# A minibinder against a putative bacterial tRNA methyltransferase

The target is a putative tRNA (cytidine(34)-2'-O)-methyltransferase from bacteria.

Target sequence: MQTQNNQMLNVVLVYPEIPPNTGNIARTCAASQTPLHLVEPINFDISDRAVKRAGLDYWPYVDLHTHKDLDALAAVSGRWICFSAHGTQHFSEFNYQPNDWLLFGSESSGLPKSVLAAHESVYIPIAHPKVRSLNLSVCVALGLFEAKRQLGLL

Starting binder sequence: QSSPSSLLELFPELGGGDSYSVQAQMALLYREQIEFVRELIAAAAAEGTEESPEEIEELEAYLADAEEEMRQLRELMEASGDPDDLEFLAEFQ

Computed backbone of the complex, before any changes:
Amino acid sequence: MQTQNNQMLNVVLVYPEIPPNTGNIARTCAASQTPLHLVEPINFDISDRAVKRAGLDYWPYVDLHTHKDLDALAAVSGRWICFSAHGTQHFSEFNYQPNDWLLFGSESSGLPKSVLAAHESVYIPIAHPKVRSLNLSVCVALGLFEAKRQLGLL
Amino acid sequence: QSSPSSLLELFPELGGGDSYSVQAQMALLYREQIEFVRELIAAAAAEGTEESPEEIEELEAYLADAEEEMRQLRELMEASGDPDDLEFLAEFQ
């Protein structure tokens, strides 16, 4: 695999709520050399033992960034691609670009409506009647894999 | 390669490229998630703190939800009749 120097994607969790989801996502991001961004408020400490336990073998490789709010994120980010059940395009039909930032909302509330209205949005066609706390880590992996596949970064 | 340097080292089956449907990709990811949560349960049990029983109970509920989602996904793939998905399921697990 040829080394890439400027075609990095970024993954963003906005207001994450469930430590094992964040831990598994960090593992995925470390394995894919993808920076992981968390936007506060967060109801758990990322140094929490559940998060630390989940990332044990991968923590040295996690490029972790924390932002105080969405304005702080916006100041440093590229194009926002919002993953939401209310997204306007199928996630695999969207055309991803280098330096895209993949945004995922909280397990209970998703992304704020104002963020969805202002930015590109995609959906993963998963029809479940339940709130998707387990789906967050699967959604991130699916989105990241698809974006990297399109860009030749696998 | 001893250290993880690509998404494919974590999910080697997905390296088949475009031969897997989205549903098959979900199945592989749910399997990884189930294995991951089982590791967390084992680690919590090994530590044995005062919080471990409550942590394990929460993780077991998380695991049960993931297993139910996997079961529903298999049913969707079987019902679709897609020959590639049926072939995937015959070899999956």

All structures and binding effects described here are computer predictions, not laboratory measurements.

## The target's arginines and the F145 patch

Round 1 mutates the binder from A to E at position 44 and from E to K at position 55. A44 grazes target R53, while E55 forms salt bridges with target R49 and R53. Predicted binding is much weaker, with no reliable pose, so the starting design remains the parent, the best design so far. A lysine facing arginines probably turns attraction into repulsion, although E44 may share the blame.

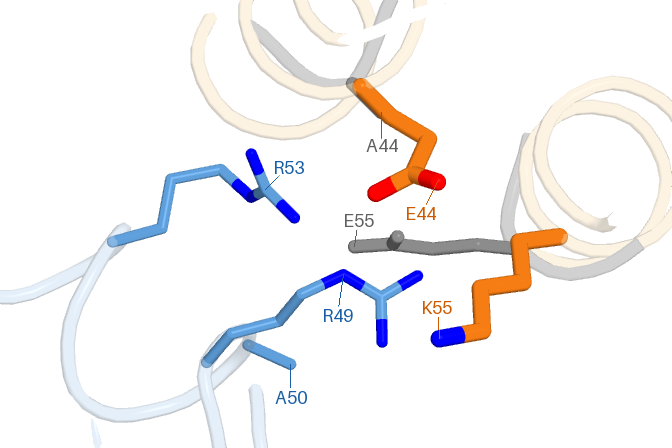
Mutations at positions 55 and 44 on the parent's pose near target R49, A50 and R53, with old side chains gray, new ones orange and target residues blue. Dashes in these pictures mark polar contacts in a single prediction; a bond that most other predictions lack is treated as absent in the text.

Round 2 tries L to Y at position 14, where the leucine rests on target F145, and A to Q at position 44, beside target R53. Predicted binding is essentially unchanged, and the parent stays. Y14 still meets F145, suggesting that a ring can substitute for leucine, and Q44 only brushes target A50 and R53. Binder E55 loses its salt bridge to R53, so that link may be dispensable.

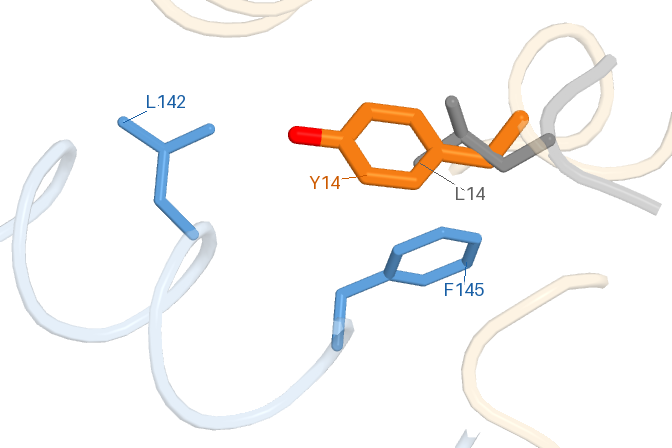
L to Y at position 14, with target L142 and F145.

In round 3, F to Y at position 36 accompanies E to K at position 69. F36 lies against target G23, N24 and R27, and E69 lightly touches target R132 and N135. The pair makes predicted binding far weaker and leaves the placement uncertain. The added hydroxyl may crowd a close fit, or R132 may repel the lysine.

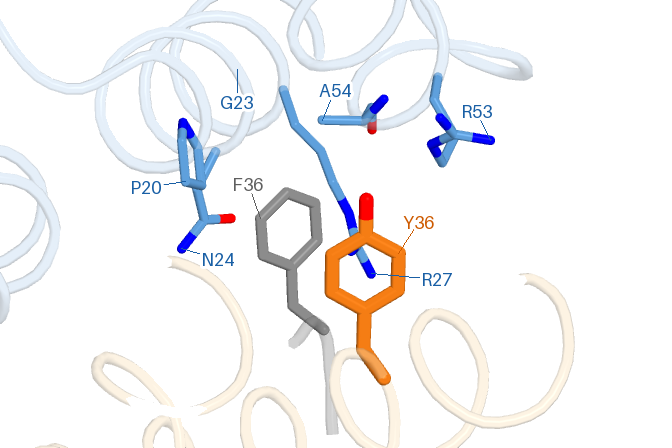
F to Y at position 36 on the parent's pose, near target G23, N24 and R27.

Round 4 combines F to H at position 11 with E to P at position 51. The old residues only skim the target, F11 at T28 and E51 at R49. Predicted binding is much weaker, and no convincing complex emerges. Such faint contacts explain little, though histidine is more polar and proline could restrict the binder's loop.

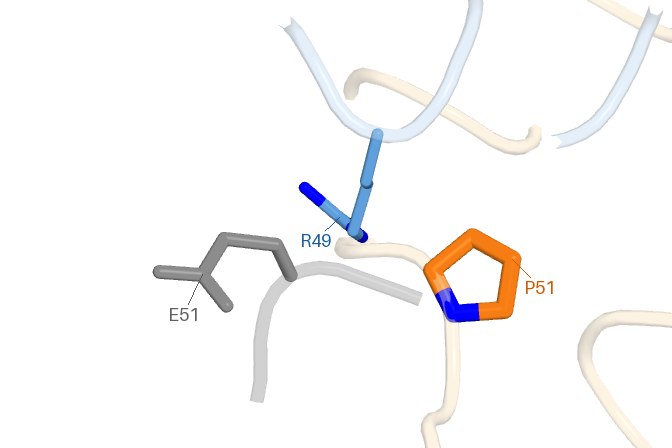
E to P at position 51 on the parent's pose, beside target R49.

## The H128 loop and the face along binder helix 2

Round 5 introduces P to Q at position 12 and L to E at position 76. Neither old residue has a steady contact with the target. Predicted binding is stronger, and this variant becomes the parent.

E76, on binder helix 3, now lies against target A127 and H128 and forms a salt bridge with R132. Q12 stays clear of the target, but helix 1 resettles: binder L7 trades target S32 and F145 for R27 and A31, F11 settles on target T28, and S6 loses its backbone hydrogen bond to target A31. Both the new charge pairing and the removal of a helical proline could contribute.

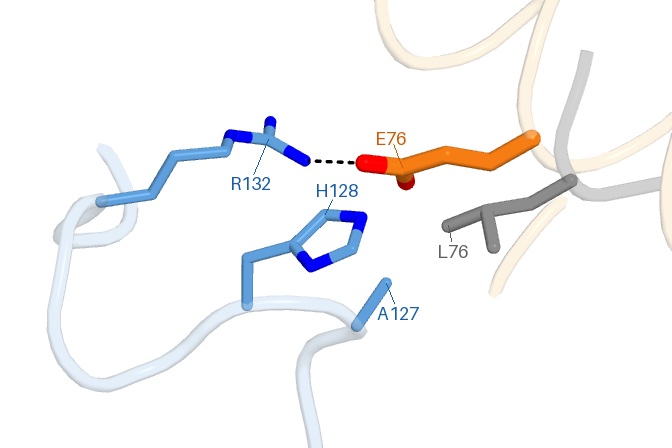
L to E at position 76, with target A127, H128 and R132.

Round 6 makes Q to E at position 25 and Y to F at position 30. Q25 sits against target L142. Y30 contacts target L134, N135 and V138 and hydrogen-bonds to the N135 backbone. The result is far weaker predicted binding, without a dependable pose. Phenylalanine lacks the hydroxyl for that bond, and a charge beside L142 may be costly to bury.

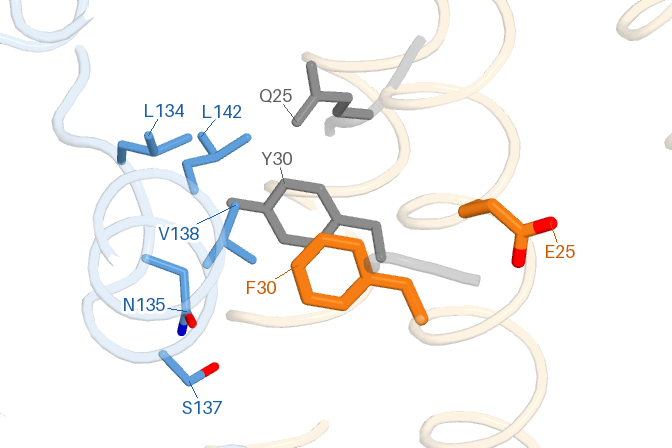
Mutations at positions 30 and 25 on the parent's pose, near target L134, N135, V138 and L142.

Round 7 pairs E to K at position 32 with E to D at position 47. E32 forms a salt bridge with target R27, whereas E47 has no lasting target contact. Predicted binding becomes much weaker, and the binder cannot be placed reliably. Charge reversal opposite R27 is the likelier cause, though it is not tested alone.

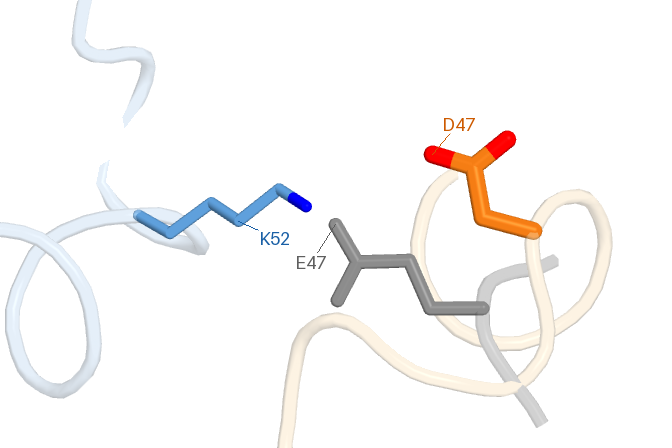
E to D at position 47 on the parent's pose, with target K52.

The mutations in round 8 are M to W at position 26 and Q to S at position 72. M26 nestles against target L134 and L142, and Q72 hydrogen-bonds to target R132. With both in place, predicted binding is far weaker and the pose is doubtful. Tryptophan may be too bulky for this hydrophobic site, and serine too short to reach R132.

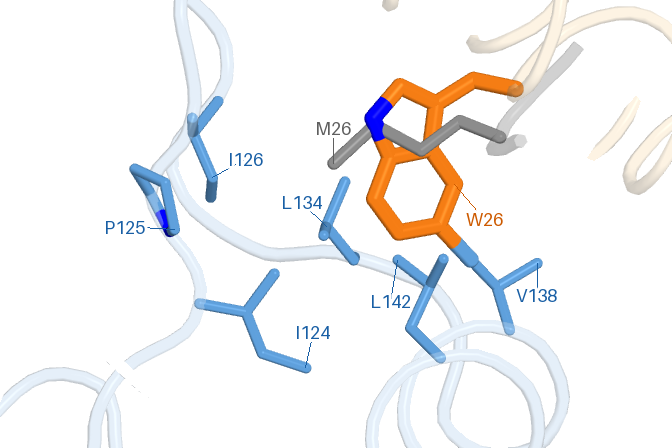
M to W at position 26, among target I124, L134, V138 and L142.

Round 9 tests V to S at position 37 and E to W at position 47, both on helix 2 and without steady target contacts. Predicted binding is much weaker, with no credible pose. The contacts do not account for this, and an effect on the binder's own fold is only a guess.

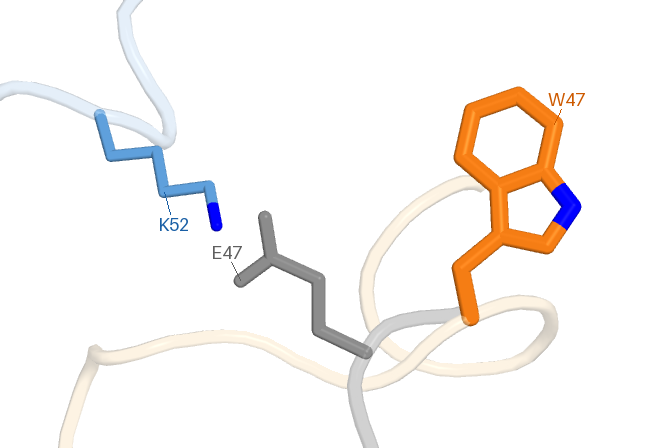
E to W at position 47 on the parent's pose, with target K52.

Round 10 brings M to S at position 26, against target L134 and L142, and E to V at position 51, at the fringe of target R49. No well-defined complex forms, and predicted binding is far weaker. A small polar serine would probably leave the target leucines poorly covered, although V51 may also matter.

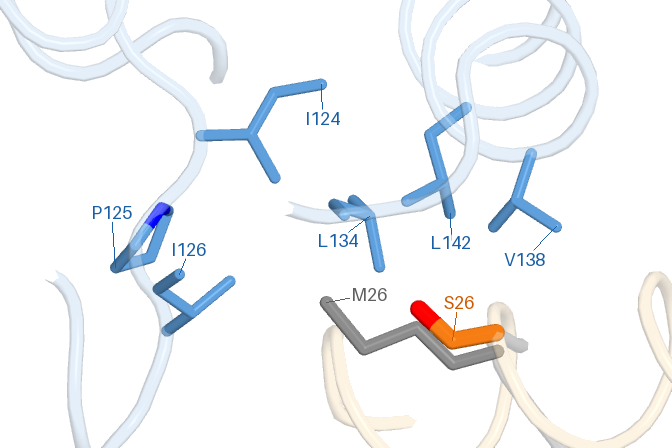
M to S at position 26 on the parent's pose, among target I124, L134, V138 and L142.

## The surfaces around target A31, N135 and L142

Round 11 changes L to Q at position 8 and A to L at position 66. L8 now only grazes target A31, and A66 makes no consistent contact. The variant shows stronger predicted binding and takes over as parent.

Q8 touches A31 just as lightly, while L66 reaches target N135, plausibly filling space that alanine leaves open. Binder F36 gains contact with target Y58, and L59 with target R53, while Q33 loses a hydrogen bond to N135. The gain cannot be assigned to either mutation alone.

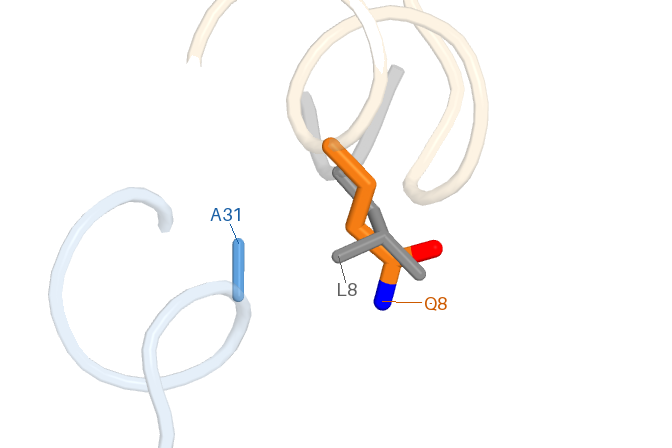
L to Q at position 8, beside target A31.

Round 12 takes P to L at position 4 and M to L at position 26. P4 rests on target Y58, and M26 on target L134 and L142. Predicted binding is stronger, and both mutations pass into the new parent.

L4 spreads across target R27, A30, A31, Y58 and Y61, while L26 keeps the methionine's partners. Binder S3 now hydrogen-bonds to target R27 and D57, and Q23 to the backbone of target P125. Binder S2, S3 and F36 give up links to Y58. Broader coverage by L4 is an attractive explanation, but L26 may also help. Beside the tryptophan and serine variants, it suggests that position 26 suits a medium hydrophobic side chain.

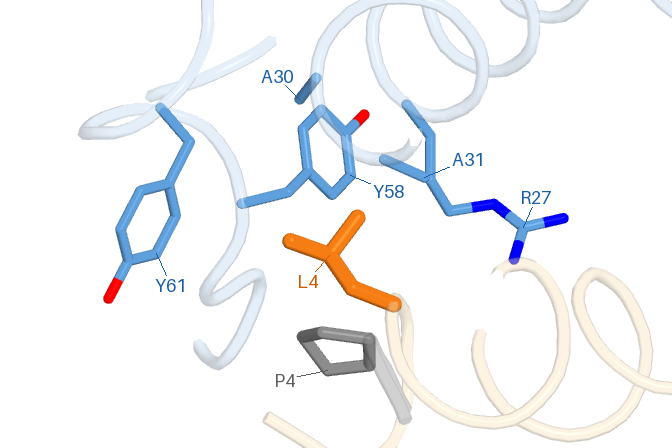
P to L at position 4, with target R27, A30, A31, Y58 and Y61.

Round 13 couples E to D at position 32, the salt-bridge partner of target R27, with L to E at position 40, which skims target R53. Much weaker predicted binding follows, with no trustworthy pose, so the parent stays. Aspartate keeps the charge but may fall short of R27. The effect of E40 cannot be separated.

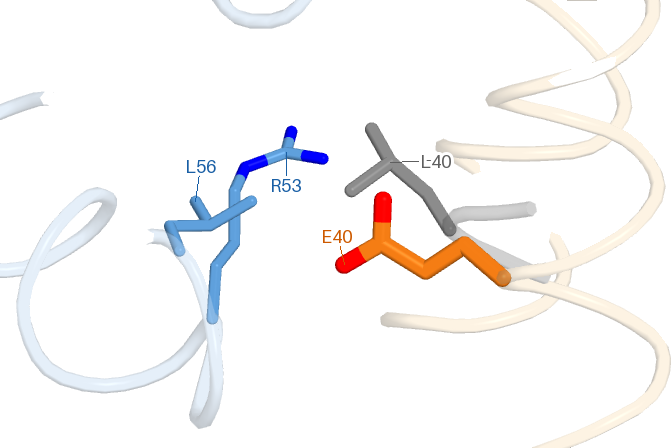
L to E at position 40 on the parent's pose, near target R53 and L56.

Round 14 again uses E to D at position 32, opposite target R27, now with V to T at position 22, which contacts target F91 and P125. Predicted binding is far weaker and the pose unreliable. Threonine puts a hydroxyl on a nonpolar surface. Still, all the variants at position 32 fare badly, which suggests that both length and charge matter there.

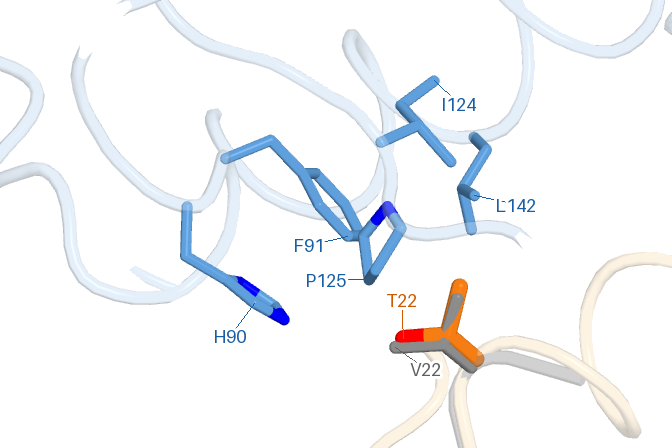
V to T at position 22 on the parent's pose, near target F91, I124 and P125.

## Along binder helix 1

Round 15 joins Q to R at position 1, which has no stable target contact, to L to V at position 14, against target F145. The binder finds no secure placement, and predicted binding is much weaker. Since tyrosine is tolerated at position 14, valine may be too short or too poor a helix former, though R1 is not ruled out.

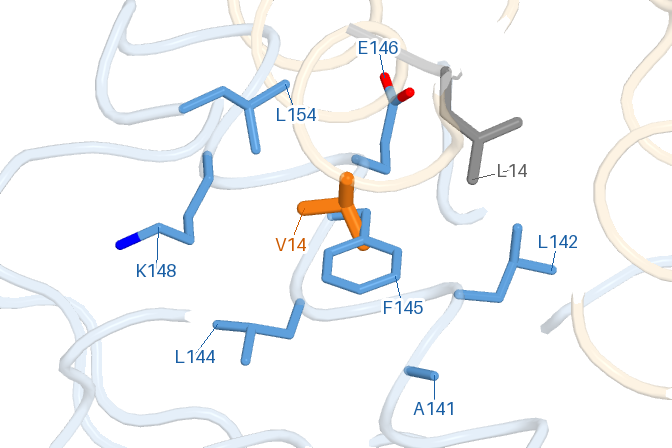
L to V at position 14 on the parent's pose, near target L142, F145 and L154.

Round 16 applies L to Q at position 7 and E to K at position 76. L7 lies across target R27, T28 and A31, and E76 against target A127 and H128, though no longer bridged to R132. Predicted binding is far weaker, and no clear pose remains. Glutamine may disrupt nonpolar packing, and lysine may be unwelcome near H128 and R132.

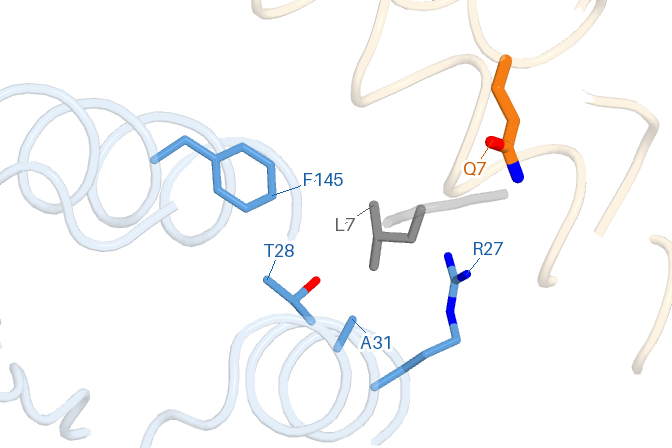
L to Q at position 7 on the parent's pose, with target R27, T28, A31 and F145.

Round 17 substitutes L to Y at position 4 and F to M at position 11. L4 covers target R27, A30, A31, Y58 and Y61, while F11 touches target T28 and F145. Predicted binding stays about level, and the parent is kept. Y4 retains only A31 and Y58, M11 meets target S32, F145 and L154, and binder E55 gains contact with target R53. Both positions may accept varied large side chains, or a gain may offset a loss.

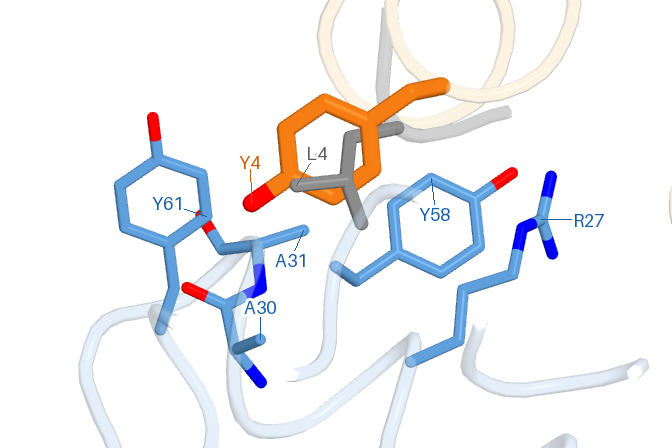
L to Y at position 4, with target R27, A30, A31, Y58 and Y61.

## What the target asks of a binder

The best design is the round 12 variant, carrying L4, Q8, Q12, L26, L66 and E76. Its modelled interface is confident, and its predicted binding is much stronger than the starting design's.

Final binder sequence: QSSLSSLQELFQELGGGDSYSVQAQLALLYREQIEFVRELIAAAAAEGTEESPEEIEELEAYLADLEEEMRQLREEMEASGDPDDLEFLAEFQ

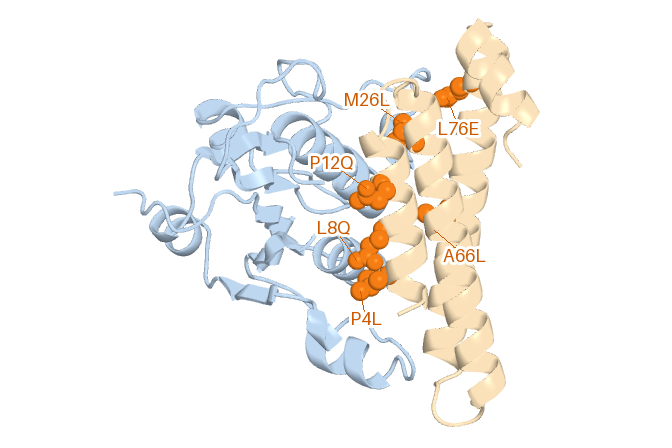
The final complex, with the target pale blue, the binder pale orange and side chains that differ from the start as orange spheres.

Because mutations come in pairs, preferences at single positions are inferences. The predictions favor substantial, largely hydrophobic side chains at binder positions 4, 7, 11 and 14, covering the target from Y58 and A31 to F145. On helix 2, they favor nonpolar V22 against target F91 and P125, and medium hydrophobic residues at 26 and 29 around target L134, V138 and L142.

Among polar contacts, they favor a full-length glutamate at 32 for target R27, a tyrosine at 30 for the target N135 backbone, and glutamate at 76 by target H128. Leucine at 66 adds contact with N135. Binder Y62, never mutated, hydrogen-bonds to target N21, N24, N135 and S137.

The predictions argue against lysine in place of glutamates near the target's arginines, a shorter acid at 32, very large or very small residues at 26, and polar replacements at 7, 11 or 22.